# Designing a minibinder for a cyanobacterial sulfurtransferase

The target is a rhodanese-related sulfurtransferase from Cyanophyceae.

Target sequence: MINGSRSGHMSLLHGSDFLQKAAAARLQIREVDAKGVKHLIADGATVIDVREAEEFEAGHIPGAINVRSSILSQQAPRILKDQAHSLVVVCAGGNRSAIAALELQALGYTAVASLQAGLRDWPDALVRPVAAGC

Starting binder sequence: QKYKELSDKEADKVVELAYRAMEKGDYKKGAEILLKYGGDKDGKMAFRLARRLAKSLAKIMSKREAEDIYETLAPNISDVLEELRRANQ

Folding the sequences together gives this model.
Amino acid sequence: MINGSRSGHMSLLHGSDFLQKAAAARLQIREVDAKGVKHLIADGATVIDVREAEEFEAGHIPGAINVRSSILSQQAPRILKDQAHSLVVVCAGGNRSAIAALELQALGYTAVASLQAGLRDWPDALVRPVAAGC
Amino acid sequence: QKYKELSDKEADKVVELAYRAMEKGDYKKGAEILLKYGGDKDGKMAFRLARRLAKSLAKIMSKREAEDIYETLAPNISDVLEELRRANQ
């Protein structure tokens, strides 16, 4: 069992450039909760899951497209050709998706939202991909 | 590899080792530990171990804080995986 002190606890959280970058991104993007994501999906939004393939394979929102965050800016012009189309970006806890949403905005995508708390608290069943032979 | 699948006891030890590196601020080392002892090249076990770490942390801090730590660790796992794949080409 992991035991931790408040000092080690604070080092884990405060020494992270990633969390600082995510916090800065959250100030510049639209965040929605799970109800908001469901509403956007019902209105035709595409869900972009920026987690690694291993995370996506363990469970994801039905119909989501997986593009890991490290290659999203490179891949987006090829797979997301309509920059006015509604997009919802998701990840596990909302930090990677916040950064990704800001990147998409910088590329010219005009209708981007990020799932604030990520998939950890997603209220519905997640699906897994079926292995494809084709 | 004799220990490709980890027991709960082995998983707890690997998670504790990774946690100790991360506690010192070294998330890359934490990711390296999870990948080394997770025993696969596609990272599935490393991400399962990272989730296990976050679950253990949620017992001693808020769920939000534990998730932030997971989210910080996850890109490091991805980066180390990518380095390993490039080194094998």

Every structure and every effect on binding below is a computational call, based on a prediction of the interface rather than a measurement.

## Mutant 1

Do the binder mutations E16->A, I60->M and Y70->F leave affinity intact? No, predicted affinity drops sharply, so the starting design remains the parent sequence.

Binder Y70 lies against target E55 and A92 and hydrogen-bonds to E55, a bond that phenylalanine has no hydroxyl to make. Binder E16 and I60 only graze the target's N-terminal segment. The missing hydroxyl is a plausible cause, but the mutant cannot be placed reliably on the target, and no mutation is tested alone.

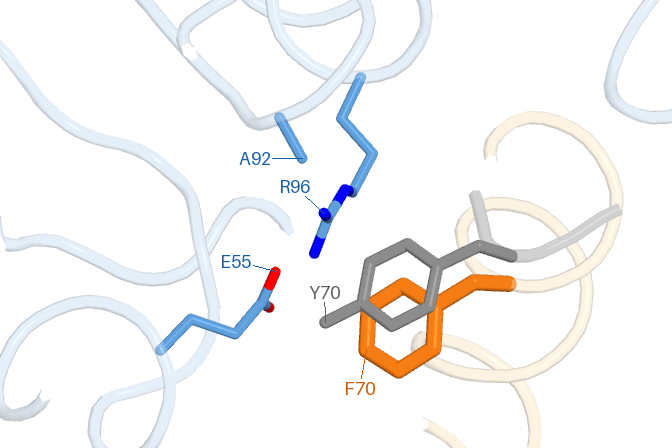
Y70->F beside target E55, A92 and R96, with the old side chain gray, the new one orange and target residues blue. Dashes in these pictures mark polar contacts in a single prediction; some don't hold up in repeat predictions, and the text doesn't count them.

## Mutant 2

What is the verdict on Y19->S, Y37->K and E71->D? Beneficial in the prediction, and this mutant becomes the parent sequence.

Like the glutamate before it, binder D71 forms a salt bridge with target R96 and hydrogen-bonds to the backbone of target G93, G94 and N95. It gives up target A92 but adds a bond to the N95 side chain, so the shorter acid may fit this pocket better. Binder S19 keeps contact with target I2 and releases L12, which binder E23 and L57 now touch. Binder position 37 makes no lasting contact in either form.

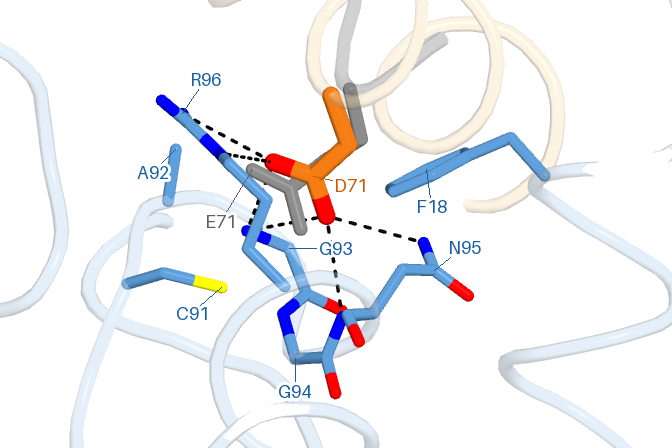
E71->D with target F18 and the stretch from C91 to R96.

## Mutant 3

Is the combination D12->L, E23->D and E67->K beneficial, detrimental or neutral? It is predicted to be strongly detrimental and is dropped.

In the parent sequence, binder D12 hydrogen-bonds to the backbone of target M1, binder E23 bonds to target H9 and S11, and binder E67 rests against target A92, G93 and R120. No dependable complex emerges for the mutant. Aspartate may fall short of target H9, and lysine may repel target R120.

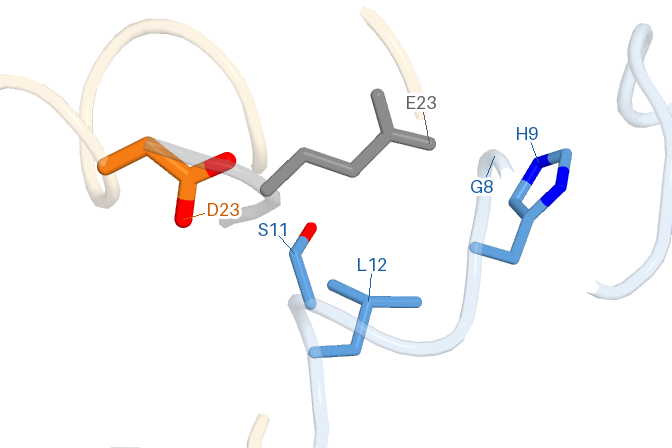
E23->D laid onto the parent's pose, near target G8, H9, S11 and L12.

## Mutant 4

Does affinity survive F47->M and E65->A? No, computed affinity falls steeply, and the parent sequence stays.

Binder F47 spans target E52, E54 and E55, whereas methionine misses E55. Alanine at binder position 65 loses both the salt bridge to target R6 and the packing against target L13. Other contacts with target M1 and I2 vanish too, suggesting a looser hold on the target's N-terminus.

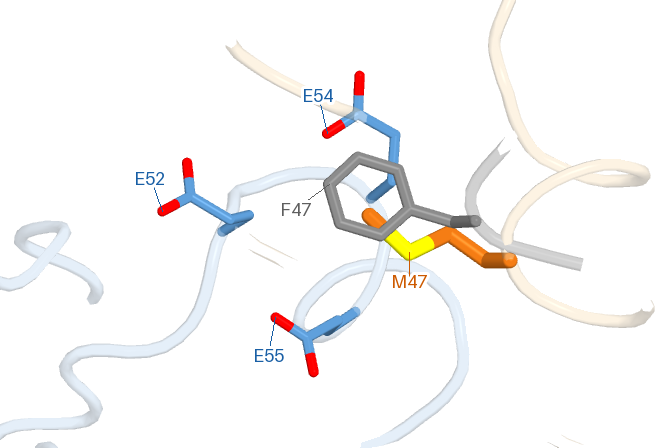
F47->M beside target E52, E54 and E55.

## Mutant 5

How do G43->M, R51->K and Y70->H fare? They are highly detrimental to modelled binding and are not kept.

Binder H70 still hydrogen-bonds to target E55 but lacks the tyrosine's packing against target E55 and A92. Binder E67 also leaves A92, and K51 loses the arginine's faint contact there. Binder M43 gains contact with target E54. A hydrogen bond at position 70 may be insufficient without the larger ring, though the mutations cannot be separated.

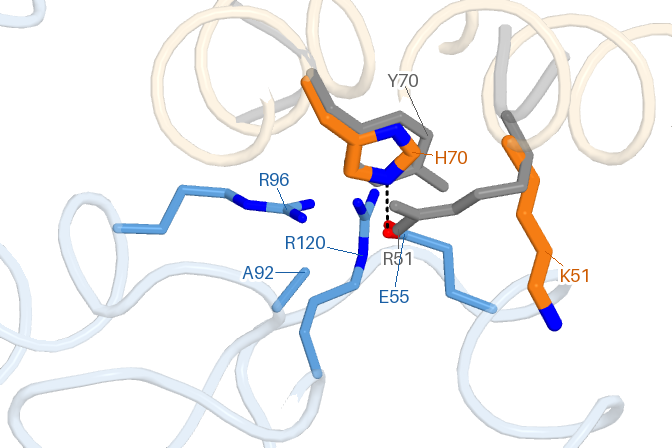
Y70->H and R51->K with target E55, A92, R96 and R120.

## Mutant 6

Would you call D42->E with T72->E beneficial, detrimental or neutral? Beneficial, as computed, and both mutations enter the parent sequence.

Binder E72 keeps the threonine's contact with target F18 and adds a hydrogen bond to target S16, plausibly through its longer reach. Binder position 42 only brushes target E54 before and after, making position 72 the likelier contributor. Nearby, the binder gains contacts with target H9 and R6 while losing some with L12.

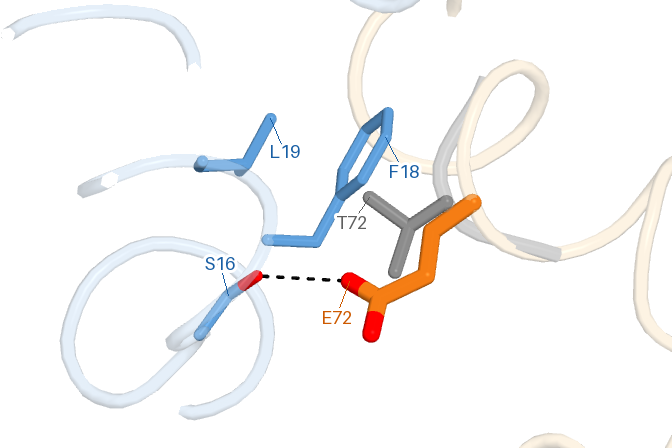
T72->E beside target S16, F18 and L19.

## Mutant 7

Is affinity preserved after E23->Q, M61->V and I69->F? No, it is expected to be much lower, and the parent sequence is retained.

Binder E23 and M61 both lie against target H9, but their replacements turn to target L12 and M10, respectively. Binder I69 touches target L12 and L13, while F69 keeps only L12. Contacts with target I2 also disappear. The new side chains seem to match this N-terminal region less well.

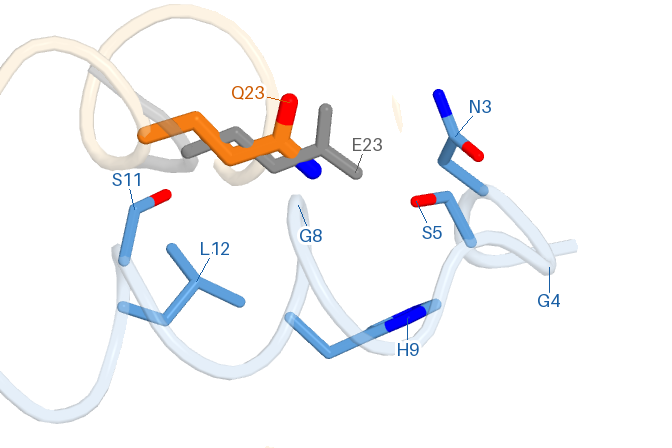
E23->Q among target N3, G8, H9, S11 and L12.

## Mutant 8

What is the call on S19->Q, S56->Y and D68->Y? Severely detrimental in the prediction, so none is carried forward.

Binder S19 and S56 both touch target I2, and S19 hydrogen-bonds to target H9. Binder D68 sits against target L19 and bonds to target N95. Each replacement is larger, so crowding is possible, but the mutant's placement is too uncertain to show it.

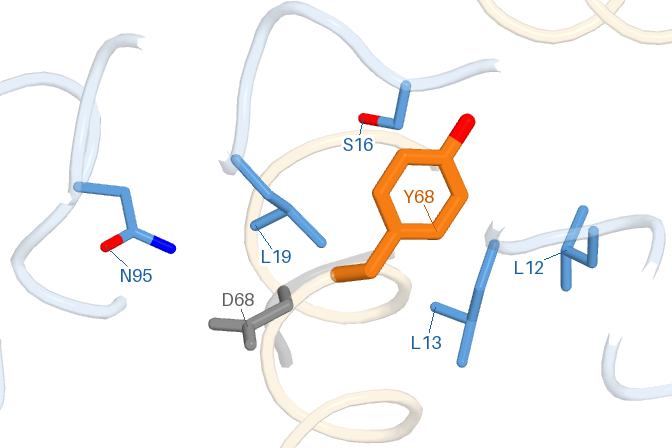
D68->Y with target L12, L13, S16, L19 and N95.

## Mutant 9

Do F47->L, L53->F and D71->L help, hurt or change nothing? They hurt predicted binding badly and are discarded.

Leucine cannot reproduce the hydrogen bonds from binder D71 to the target's G93 to N95 backbone, or its salt bridge with target R96. The mutant also removes the binder's F47 ring from target E52, E54 and E55, and enlarges binder L53 beside target I2. Losing the acid is an appealing explanation, although there is no trustworthy complex to confirm it.

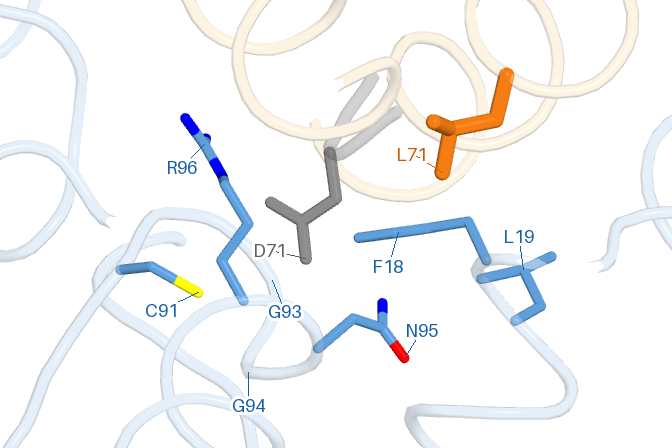
D71->L laid onto the parent's pose, with target F18, G93, G94, N95 and R96.

## Mutant 10

Do E23->R, R64->P and E67->P leave binding intact? No, modelled affinity drops greatly, and the parent sequence stands.

Binder E23 touches target H9, binder R64 sits near the like-charged target R26, and binder E67 meets target A92, G93 and R120. The mutant has no well-defined bound position. Proline lacks a backbone amide hydrogen, so these prolines may distort the binder's fourth helix, which carries much of the interface.

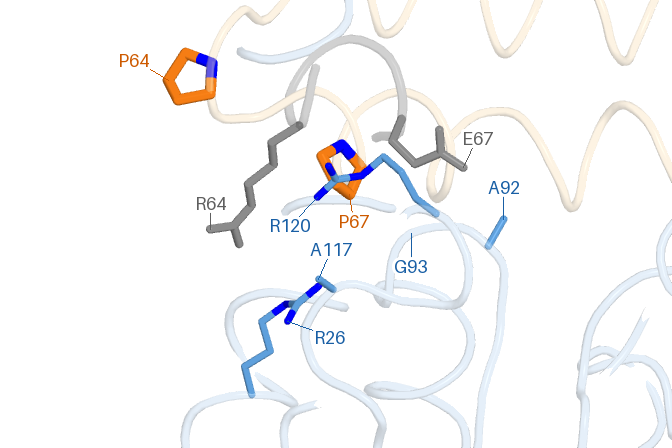
E67->P and R64->P laid onto the parent's pose, near target R26, A92, G93 and R120.

## Mutant 11

What is the verdict on L53->M, M61->A and E67->D? Strongly detrimental, by computation, so the parent sequence is unchanged.

Binder L53 only skims target I2. Alanine removes most of the binder M61 side chain that meets target H9, and aspartate keeps the charge of binder E67 but shortens its reach toward target A92 and R120. Lost packing could explain the result, though the new contacts cannot be established.

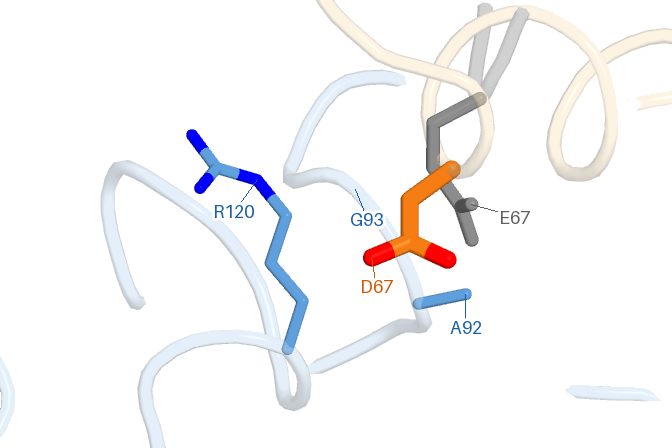
E67->D beside target A92, G93 and R120.

## Mutant 12

Which describes Y27->M, R64->Y and D79->Y: beneficial, detrimental or neutral? Detrimental, by a wide predicted margin, and the mutant is set aside.

Binder Y64 trades a possible repulsion from target R26 for contact with target L19, and binder M27 still touches target L12. However, binder Y79 loses the aspartate's salt bridge with target R68. The whole binder shifts, and its V15, S19 and S56 leave target I2. A local gain can thus accompany a poorer interface overall.

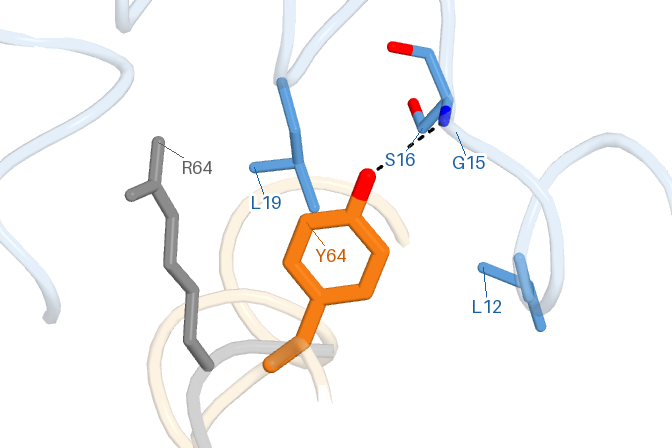
R64->Y with the old binder laid onto the new pose, near target L12, G15, S16 and L19.

## Mutant 13

Does affinity hold with E23->S, S56->I and S78->Y? No, it is predicted to fall a long way, and the mutations are dropped.

Binder S78 hydrogen-bonds to target E52, binder S56 touches target I2, and binder E23 touches target H9. Tyrosine and isoleucine may fit poorly where the serines sit, while S23 may be too short. Without a reliable arrangement for the mutant, these remain guesses.

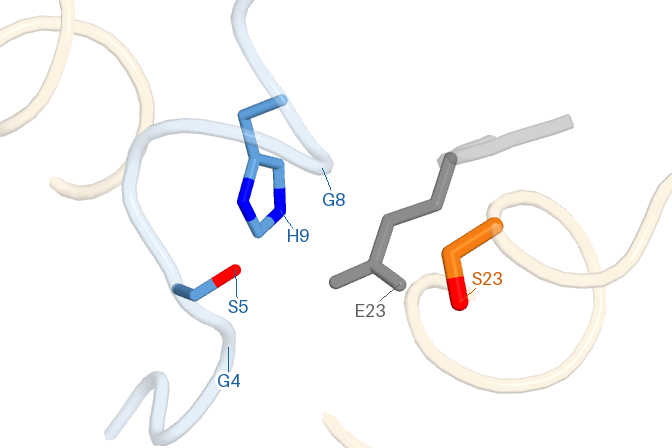
E23->S laid onto the parent's pose, beside target G4, S5, G8 and H9.

## Mutant 14

How do S56->N, E65->D and E67->G turn out? Detrimental to computed binding, so the parent sequence stays.

Binder N56 loses the serine's contact with target I2. Binder E65 pairs with target R6 and lies against M10 and L13, whereas D65 pairs with target R120 instead. Glycine at binder position 67 leaves only glancing contacts around target G93 and R120. The binder changes position, and the new salt bridge apparently does not offset the losses.

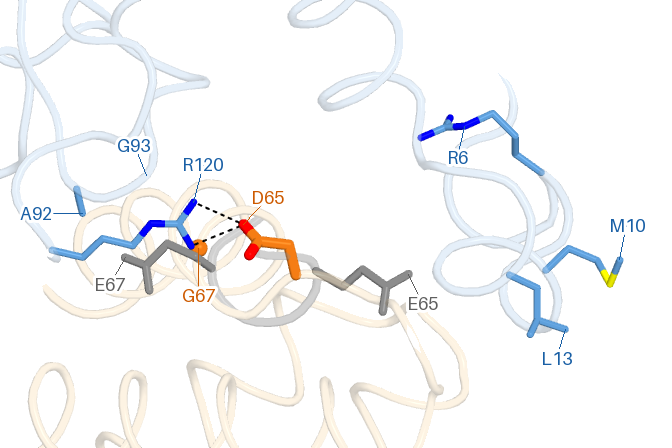
E67->G and E65->D with target R6, M10, L13, A92, G93 and R120.

## Mutant 15

Are R64->T, E67->R and A74->Q together beneficial, detrimental or neutral? The prediction is heavily detrimental, and they are not kept.

Threonine removes the binder's positive charge near target R26, but binder R67 introduces one where glutamate meets target R120. Binder A74 lightly touches target E52, E55 and R96, where glutamine might lack room. Repulsion and crowding are both inferences, since the complex is poorly defined.

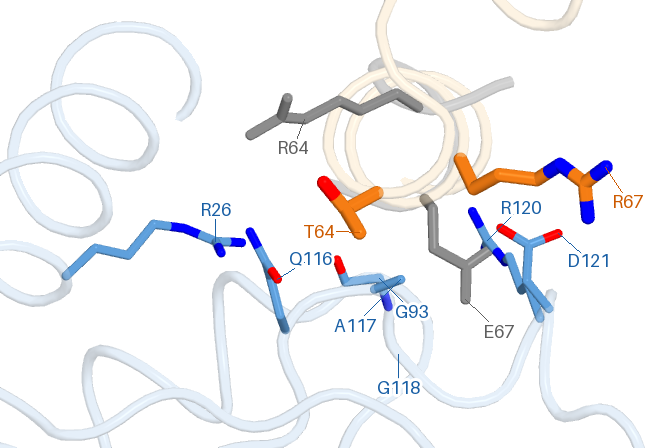
E67->R and R64->T near target R26, G93, R120 and D121.

## Mutant 16

Is binding intact after M61->E and E67->I? No, expected affinity is far lower, and the parent sequence is retained.

Glutamate puts a charge where binder M61 offers target H9 a nonpolar surface. Isoleucine branches close to the backbone and may not follow the path of binder E67 along target A92, G93 and R120. The mutant finds no convincing placement, so either or both could be responsible.

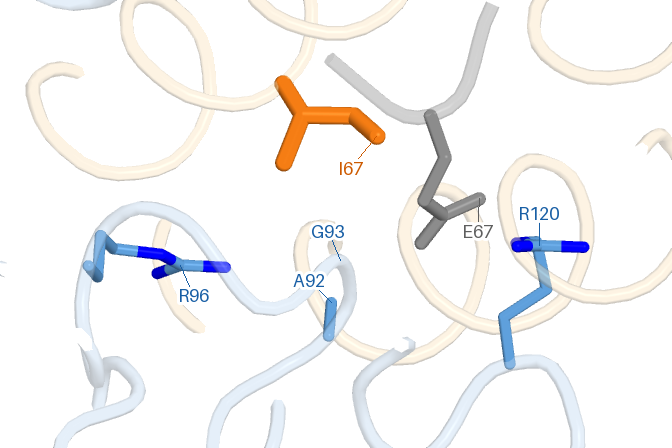
E67->I laid onto the parent's pose, with target A92, G93, R96 and R120.

## Mutant 17

What is the call on M61->Q, E72->V and S78->T? Very detrimental in the model, so the mutant is discarded.

Valine cannot make the hydrogen bond from binder E72 to target S16. The other mutations alter the binder's contact points with target H9 and E52. Valine and threonine are also less favorable in helices, which may matter, but the predicted complex is too uncertain to identify a cause.

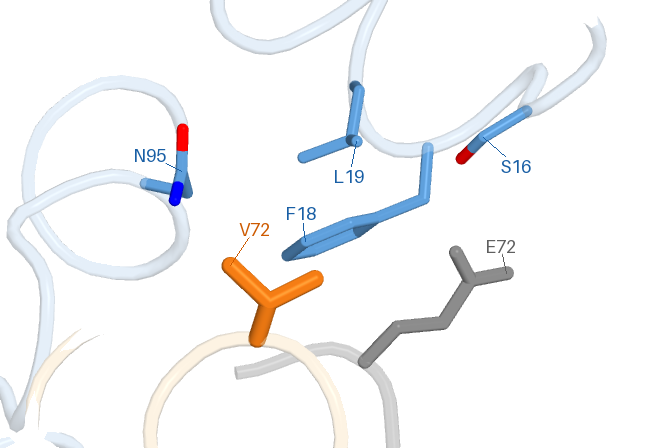
E72->V laid onto the parent's pose, beside target S16, F18, L19 and N95.

## Mutant 18

Do E67->M, P75->Q and E82->D help, hurt or change nothing? They help predicted binding, and all are carried forward.

Binder M67 keeps contact with target A92 and R120, suggesting that a long, flexible side chain can serve here without a negative charge. Binder E82 only grazes target R68, while D82 forms a salt bridge with it and a hydrogen bond to target S70, despite lying near target E52. Binder Q75 meets target F18 where proline meets R96, and removing proline may steady the helix. No single mutation can take the credit.

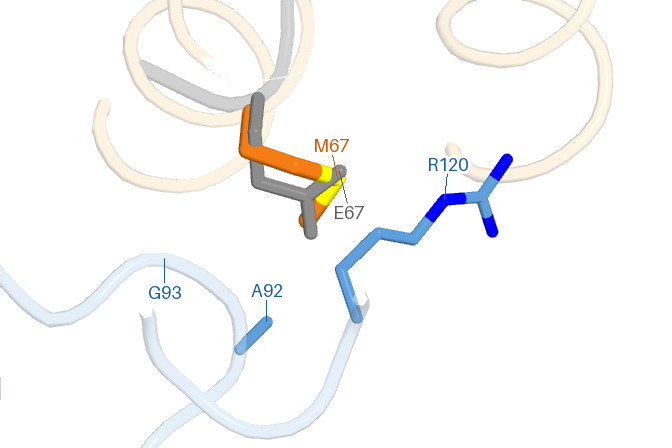
E67->M beside target A92, G93 and R120.

## What this target wants from a binder

The best design overall is mutant 18, predicted to bind far better than the start. It carries Y19->S, Y37->K, D42->E, E67->M, E71->D, T72->E, P75->Q and E82->D.

Final binder sequence: QKYKELSDKEADKVVELASRAMEKGDYKKGAEILLKKGGDKEGKMAFRLARRLAKSLAKIMSKREAMDIYDELAQNISDVLDELRRANQ

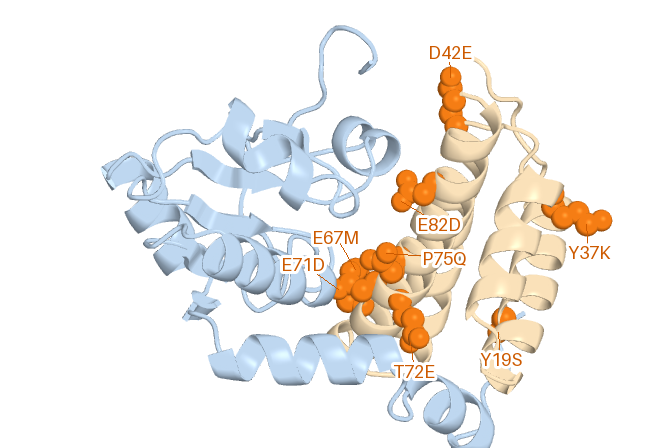
The final complex, with the target pale blue, the binder pale orange and side chains that differ from the start as orange spheres.

The predictions favor an interface centered on the binder's fourth helix, although each preference is inferred from mutations made in groups. They favor a short acid at binder position 71 for the target's G93 to R96 pocket, flanked by D68 for target N95, Y70 for target E55 and A92, and E72 for target S16 and F18. Binder position 67 suits a long, unbranched side chain with no positive charge. Farther along, a small polar S78 serves target E52, and an acidic D82 serves target R68 and S70.

Around this core, the predictions favor keeping the binder's aromatic F47 against target E52 and E55, and its E23, M61, E65 and I69 against the target helix that carries H9, L12 and L13. They disfavor mutants that remove the acid at binder position 71, replace Y70 or M61, enlarge S56 or S78, put proline into the fourth helix, or make position 67 short, branched or positively charged.